Side-chain changes in an antibody Fv directed at a recombinase catalytic domain

The starting design was an antibody Fv modelled against a bacterial resolvase/invertase-type recombinase catalytic domain-containing protein, where it lay across a long loop and a neighbouring helix. Binding was never measured, and all structures and outcomes described here were computed. Residues are numbered sequentially along each chain.

Target sequence: MNIGYARVSTSGQDLELQRQLLTQSGCARIFEEKISGAKMERPELMRLLDHLRPGDVVVVSRLDRLARSTIDLLSIAEQLNRLGAGLQSLSEPWLSFSEDDRTI

Starting design: VH: QVQLQESGPGLVAPSQSLSITCTVSGFSLTRYNVNWVRQPPGKGLEWLGMILKNGEIFYNSALKSRLSISKDNSKSQVFLKMNSLHTDDTARYYCARLKFLAFDYWGQGTTVTVSS VL: DIVLTQSPASLSASVGETVTITCRASGNVYDLLAWYQQKQGKSPQLLVYYADILADGVPSRFSGSGSGTQYSLKINSLQPDDFGSYYCQHLAESPLTFGGGTKLEIK

Target Trp94 was surrounded by heavy-chain Met50, Leu52, Phe58 and Leu98 and light-chain Ser94 and Leu96, while its backbone hydrogen-bonded to heavy-chain Asn33. Heavy-chain Phe100 rested against target Leu73, Leu87 and Phe97, and heavy-chain Arg31 formed a salt bridge with target Asp100. The light chain's CDR-L2 met the target helix around Thr70.

1. With light-chain Asp31Ala in place, the target was predicted to be engaged better than by the starting design, and the variant became the reference for comparison. The aspartate had made no steady contact, and the alanine only grazed target Thr70. A few heavy-chain contacts disappeared, so the contacts did not explain the gain, although removing an unpaired charge beside the interface may have helped.

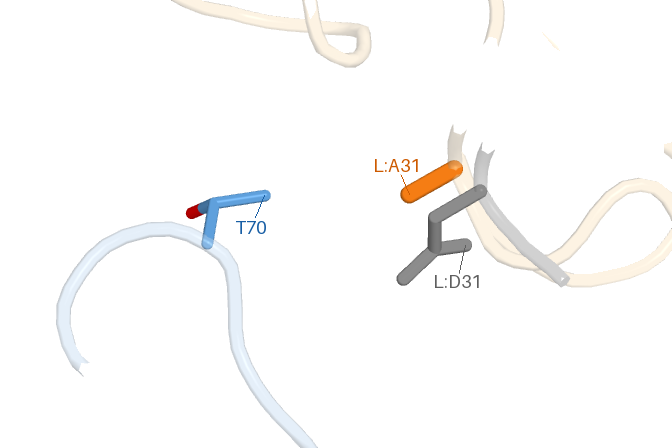
Light-chain Asp31Ala near target Thr70, with the old side chain in gray, the new one in orange and the target in blue. Only one of the repeated predictions is pictured each time, with dashes for its possible hydrogen bonds; a bond that most other predictions lack is treated as absent in the text.

2. The computed effect of heavy-chain Asn33Arg with light-chain Glu93Asp was unfavorable for binding, and the reference was retained. Arginine kept the hydrogen bond to the backbone of target Trp94 and added packing there, while both acidic residues merely brushed that tryptophan. Heavy-chain Lys99 lost a hydrogen bond to target Thr103, but packing increased elsewhere, leaving the cause unclear.

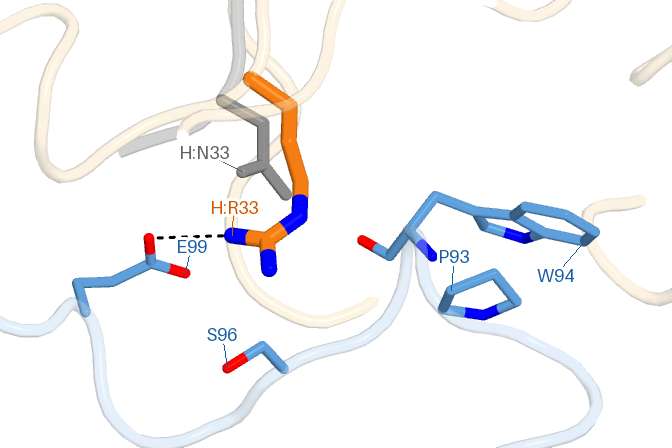
Heavy-chain Asn33Arg with target Pro93, Trp94, Ser96 and Glu99.

3. Heavy-chain Asn33Asp and Phe58Tyr were predicted to reduce affinity compared with the reference, and were dropped. Aspartate lost the hydrogen bond to the target Trp94 backbone, plausibly because it lacks asparagine's amide donor. Tyrosine still lay against Trp94 but, unlike phenylalanine, no longer against target Pro93.

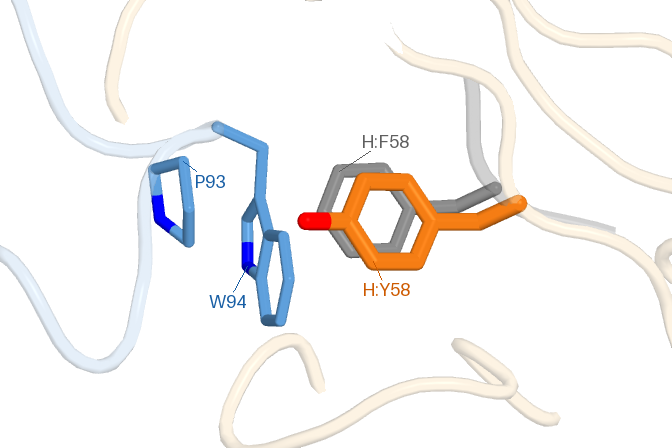
Heavy-chain Phe58Tyr with target Pro93 and Trp94.

4. After heavy-chain Leu52Thr and Leu101Lys and light-chain Leu32Asn and Ser94Val, modelled engagement fell far below that of the reference. The variant could not be placed reliably on the target and was discarded. The leucines had lain on or near target Leu74, Pro93, Trp94 and Leu95, so polar replacements may have suited this nonpolar surface poorly.

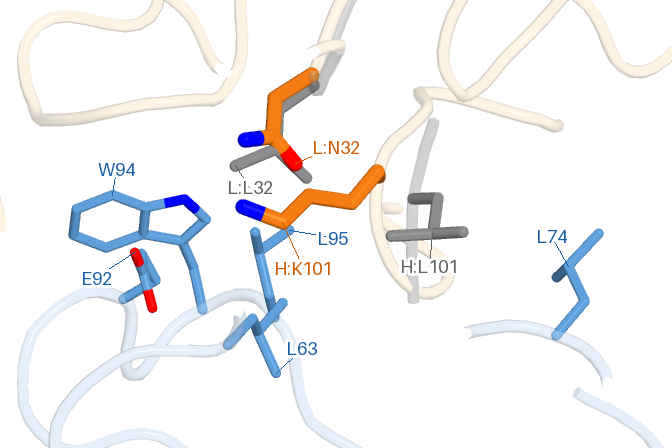
Heavy-chain Leu101Lys and light-chain Leu32Asn, laid onto the reference pose, with target Leu74, Glu92, Trp94 and Leu95.

5. With heavy-chain Asn33Tyr and Leu98Met, predicted binding went down sharply, and the reference stood. Both original residues had held target Trp94, one by a hydrogen bond and the other by packing. Crowding around the tryptophan was a possible cause, but no dependable pose emerged to show it.

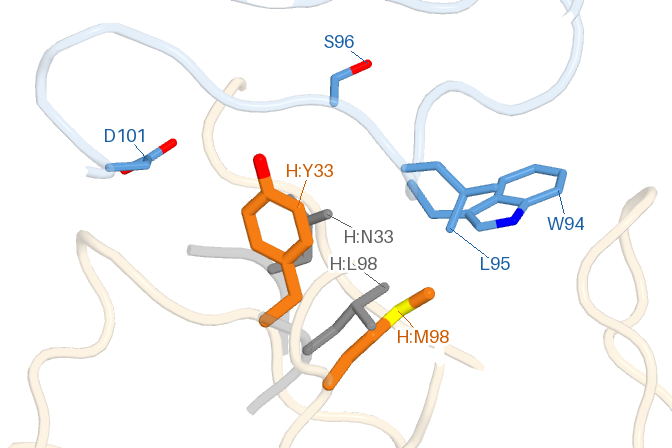
Heavy-chain Asn33Tyr and Leu98Met with target Trp94, Leu95 and Ser96.

6. Heavy-chain Asn33Met and Phe100Gln were expected to make the binder far inferior to the reference, and neither was kept. Methionine exchanged the hydrogen bond at target Trp94 for packing. Glutamine stayed beside target Phe97 and hydrogen-bonded to Asp101, but gave up the ring's contacts with Leu87, Leu95 and Ser96, probably leaving a hydrophobic patch poorly covered.

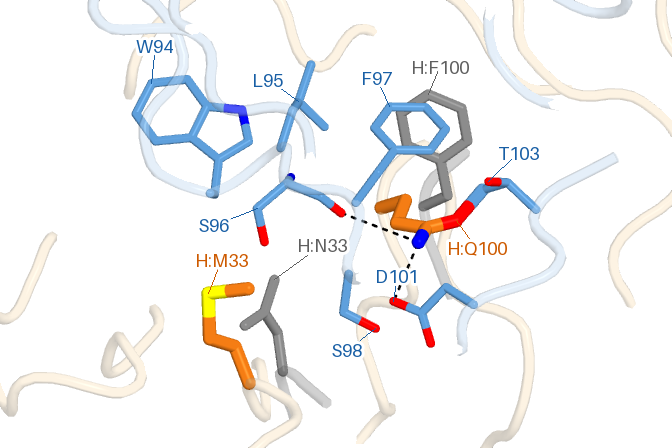
Heavy-chain Phe100Gln and Asn33Met with target Trp94, Leu95, Phe97 and Asp101.

7. With heavy-chain Asn33Lys, Glu56Tyr and Leu98Pro and light-chain Tyr30Phe in place, predicted engagement was much worse than for the reference, which remained. Lysine bonded to the backbone of target Pro93 and Leu95 instead of Trp94, and proline lost most of leucine's contact with Trp94. The phenylalanine only skimmed target Arg62, and the new tyrosine found no steady partner. The Fv shifted, and new salt bridges elsewhere evidently did not compensate.

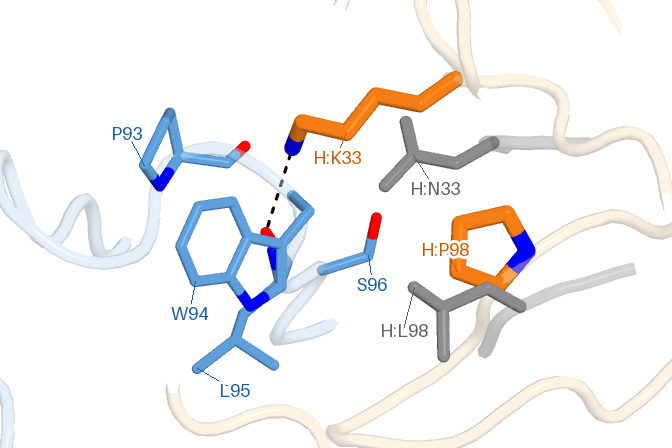
Heavy-chain Asn33Lys and Leu98Pro with target Pro93, Trp94, Leu95 and Ser96.

8. The modelled effect of heavy-chain Phe100Tyr with light-chain Ile53Trp, Ser94Gly and Leu96Val was strongly unfavorable, and the reference was unchanged. Of phenylalanine's partners, tyrosine retained only target Phe97, suggesting that even an added hydroxyl might fit the patch badly. Glycine also lost most contact with target Trp94, whereas valine stayed on that residue and the new tryptophan on target Leu74.

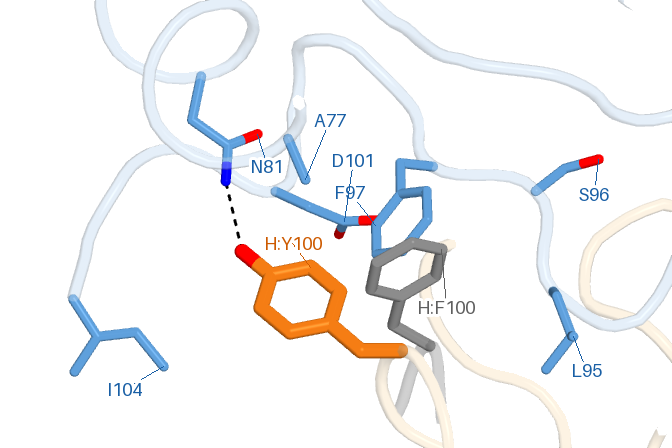
Heavy-chain Phe100Tyr with target Ala77, Leu95, Ser96 and Phe97.

9. Light-chain Tyr30Arg and Ile53Thr were predicted to enhance affinity, and both entered the reference. Like the tyrosine, arginine lay against target Arg62, but it added a salt bridge to Glu92 that may have outweighed the nearby like charge. Threonine preserved contact with target Leu74, and heavy-chain Phe100 and Leu101 gained packing on target Ile104 and Leu95, respectively. Neither change could be credited alone.

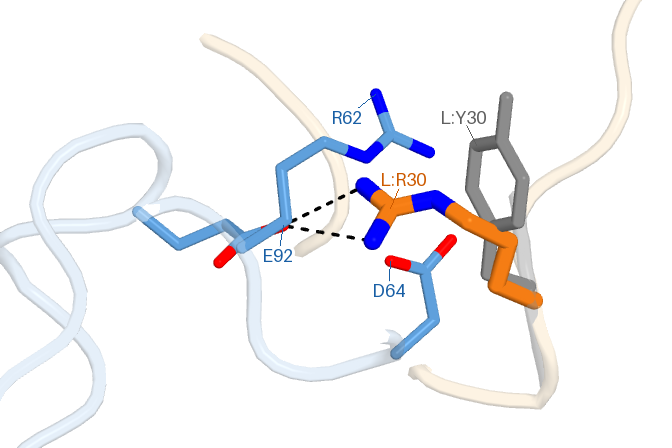
Light-chain Tyr30Arg with target Arg62, Asp64 and Glu92.

10. Heavy-chain Arg31Lys with the light-chain reversion Thr53Ile reduced computed engagement relative to the reference, and the pair was set aside. Arginine had formed salt bridges with target Asp100 and Asp101, whereas lysine reached only Asp100. Isoleucine added contact with target Thr70, but heavy-chain Phe100 and Leu101 lost packing on target Ala77 and Leu95, which may have contributed.

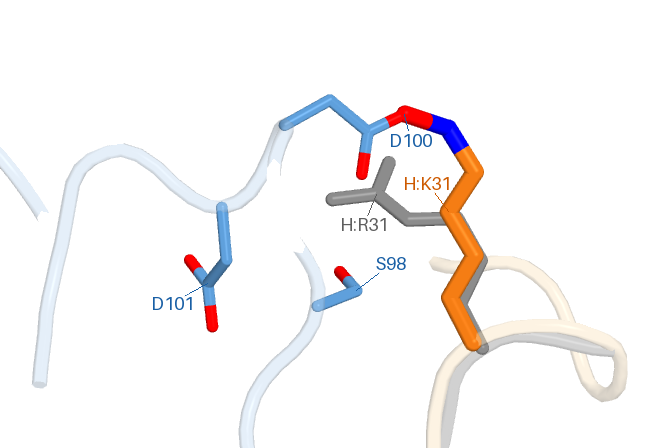
Heavy-chain Arg31Lys with target Ser98, Asp100 and Asp101.

11. With heavy-chain Arg31Ile and Lys53Arg and light-chain Tyr50Ser and Asp52Ser, predicted binding went up, giving a new reference. Isoleucine packed against target Asp100 and Asp101, so the salt bridges appeared dispensable, perhaps because heavy-chain Tyr32 now hydrogen-bonded to target Asp101 and Thr103. Heavy-chain Arg53 traded hydrogen bonds to target Ser96 and Ser98 for packing on Phe97 and Ser98. Light-chain Ser50 covered less of the helix but gained a backbone hydrogen bond to target Thr70, a residue that light-chain Ser52 no longer reached.

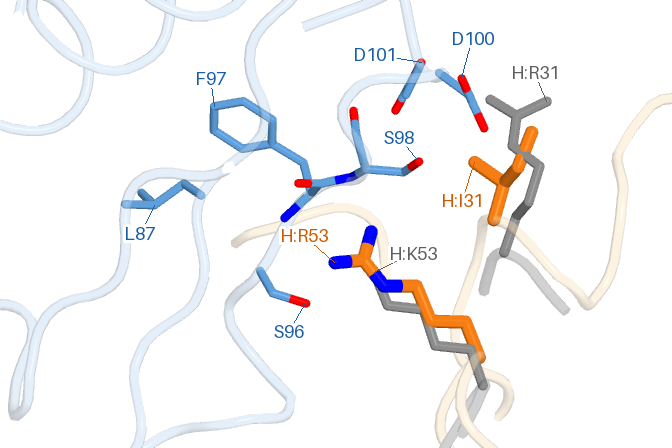
Heavy-chain Lys53Arg and Arg31Ile with target Phe97, Ser98, Asp100 and Asp101.

12. Heavy-chain Phe100Arg was expected to make the binder markedly inferior to the reference and was rejected. The ring had contacted target Leu73, Ala77, Leu87, Leu95, Ser96 and Phe97, while arginine instead met Ile104 and formed a salt bridge with Asp101. As a single change, this round indicated directly that an ion pair was a poor substitute for that hydrophobic packing.

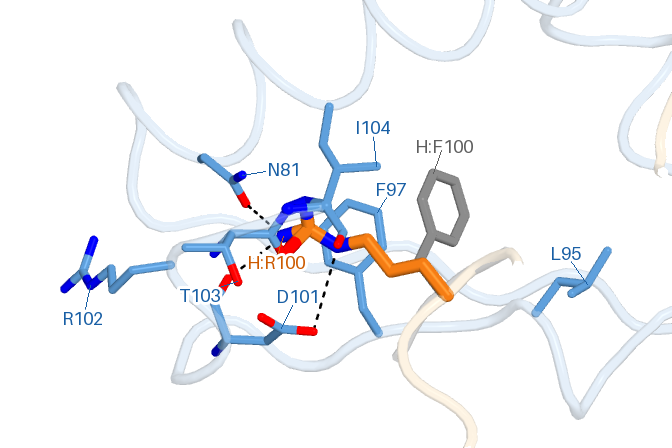
Heavy-chain Phe100Arg with target Leu95, Phe97, Asp101 and Ile104.

13. With heavy-chain Leu52Tyr and light-chain Ser50Thr in place, the target was predicted to be engaged far worse than by the reference, which was kept. Tyrosine gained hydrogen bonds to target Pro93 and Ser96 but lost leucine's packing on Trp94. Threonine reached target Leu74 but lost the backbone hydrogen bond to Thr70. Either loss may have mattered, as may the loss of heavy-chain hydrogen bonds to target Thr103.

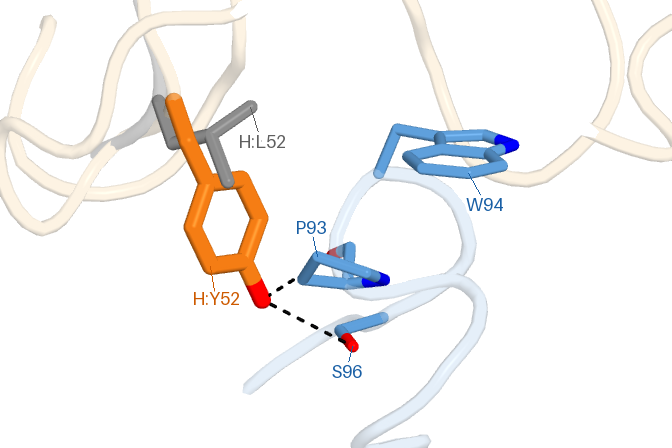
Heavy-chain Leu52Tyr with target Pro93, Trp94 and Ser96.

14. The computed effect of heavy-chain Tyr32His and Leu98Ile with light-chain Leu91Trp and Glu93His was highly unfavorable, and none was carried forward. The tyrosine had bonded to target Asp101 and Thr103, both leucines had engaged target Trp94, and the glutamate had only grazed it. Reshaping the tryptophan's pocket may have been costly, but the pose was too uncertain to interpret.

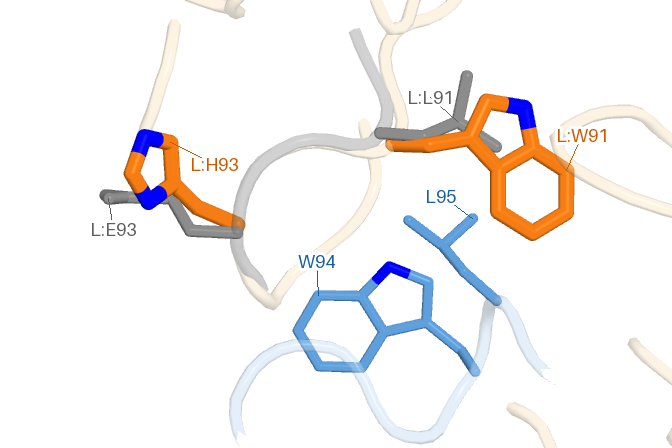
Light-chain Leu91Trp and Glu93His with target Trp94 and Leu95.

15. Heavy-chain Ile31Tyr with light-chain Thr53His lowered modelled engagement relative to the reference and was not adopted. Tyrosine only brushed target Ser98 and Asp100, giving up isoleucine's closer packing, while histidine remained on target Leu74. Hydrogen bonds to target Thr103 and Thr70 also disappeared, suggesting that the larger side chains disturbed their neighbours.

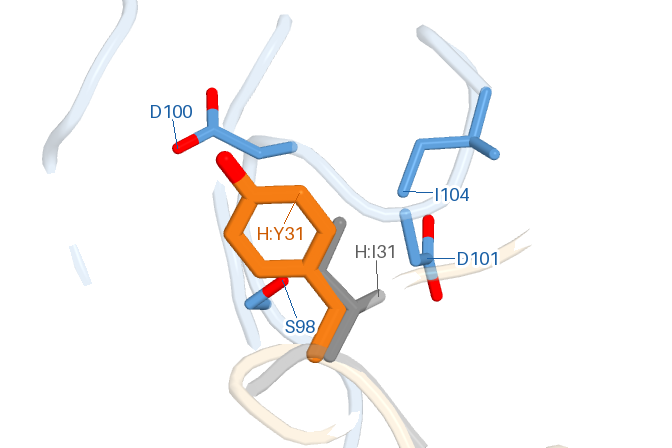
Heavy-chain Ile31Tyr with target Ser98, Asp100, Asp101 and Ile104.

The best design overall came from round 11. It had a confidently modelled interface and was predicted to bind far better than the start. It carried heavy-chain Arg31Ile and Lys53Arg and light-chain Tyr30Arg, Asp31Ala, Tyr50Ser, Asp52Ser and Ile53Thr.

Final design: VH: QVQLQESGPGLVAPSQSLSITCTVSGFSLTIYNVNWVRQPPGKGLEWLGMILRNGEIFYNSALKSRLSISKDNSKSQVFLKMNSLHTDDTARYYCARLKFLAFDYWGQGTTVTVSS VL: DIVLTQSPASLSASVGETVTITCRASGNVRALLAWYQQKQGKSPQLLVYSASTLADGVPSRFSGSGSGTQYSLKINSLQPDDFGSYYCQHLAESPLTFGGGTKLEIK

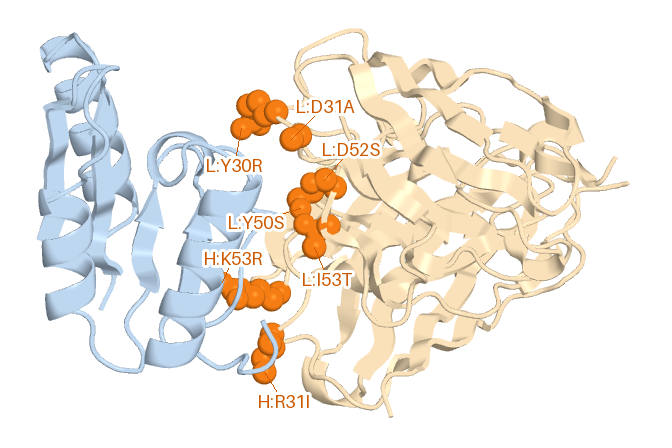
The final complex, with the target in pale blue, the binder in pale orange and side chains differing from the start as orange spheres.

The predictions favored an interface built on two hydrophobic features. One was heavy-chain Phe100 on the patch around target Leu87, Leu95 and Phe97, where every more polar replacement accompanied a large loss. The other was the enclosure of target Trp94, with leucines at heavy-chain positions 52 and 98 and light-chain positions 91 and 96, and a small neutral amide at heavy-chain position 33. Every variant altering this pocket fared worse, although none of these changes was tested alone.

Gains came at the rim, where the predictions favored alanine at light-chain position 31 and, in combinations, arginine at light-chain position 30 and small polar residues in CDR-L2. On the heavy chain they favored Ile31 and Arg53, with Tyr32 and Lys99 hydrogen-bonding to target Thr103. They argued against adding charge or bulk around target Trp94, and against trading central nonpolar packing for hydrogen bonds or salt bridges.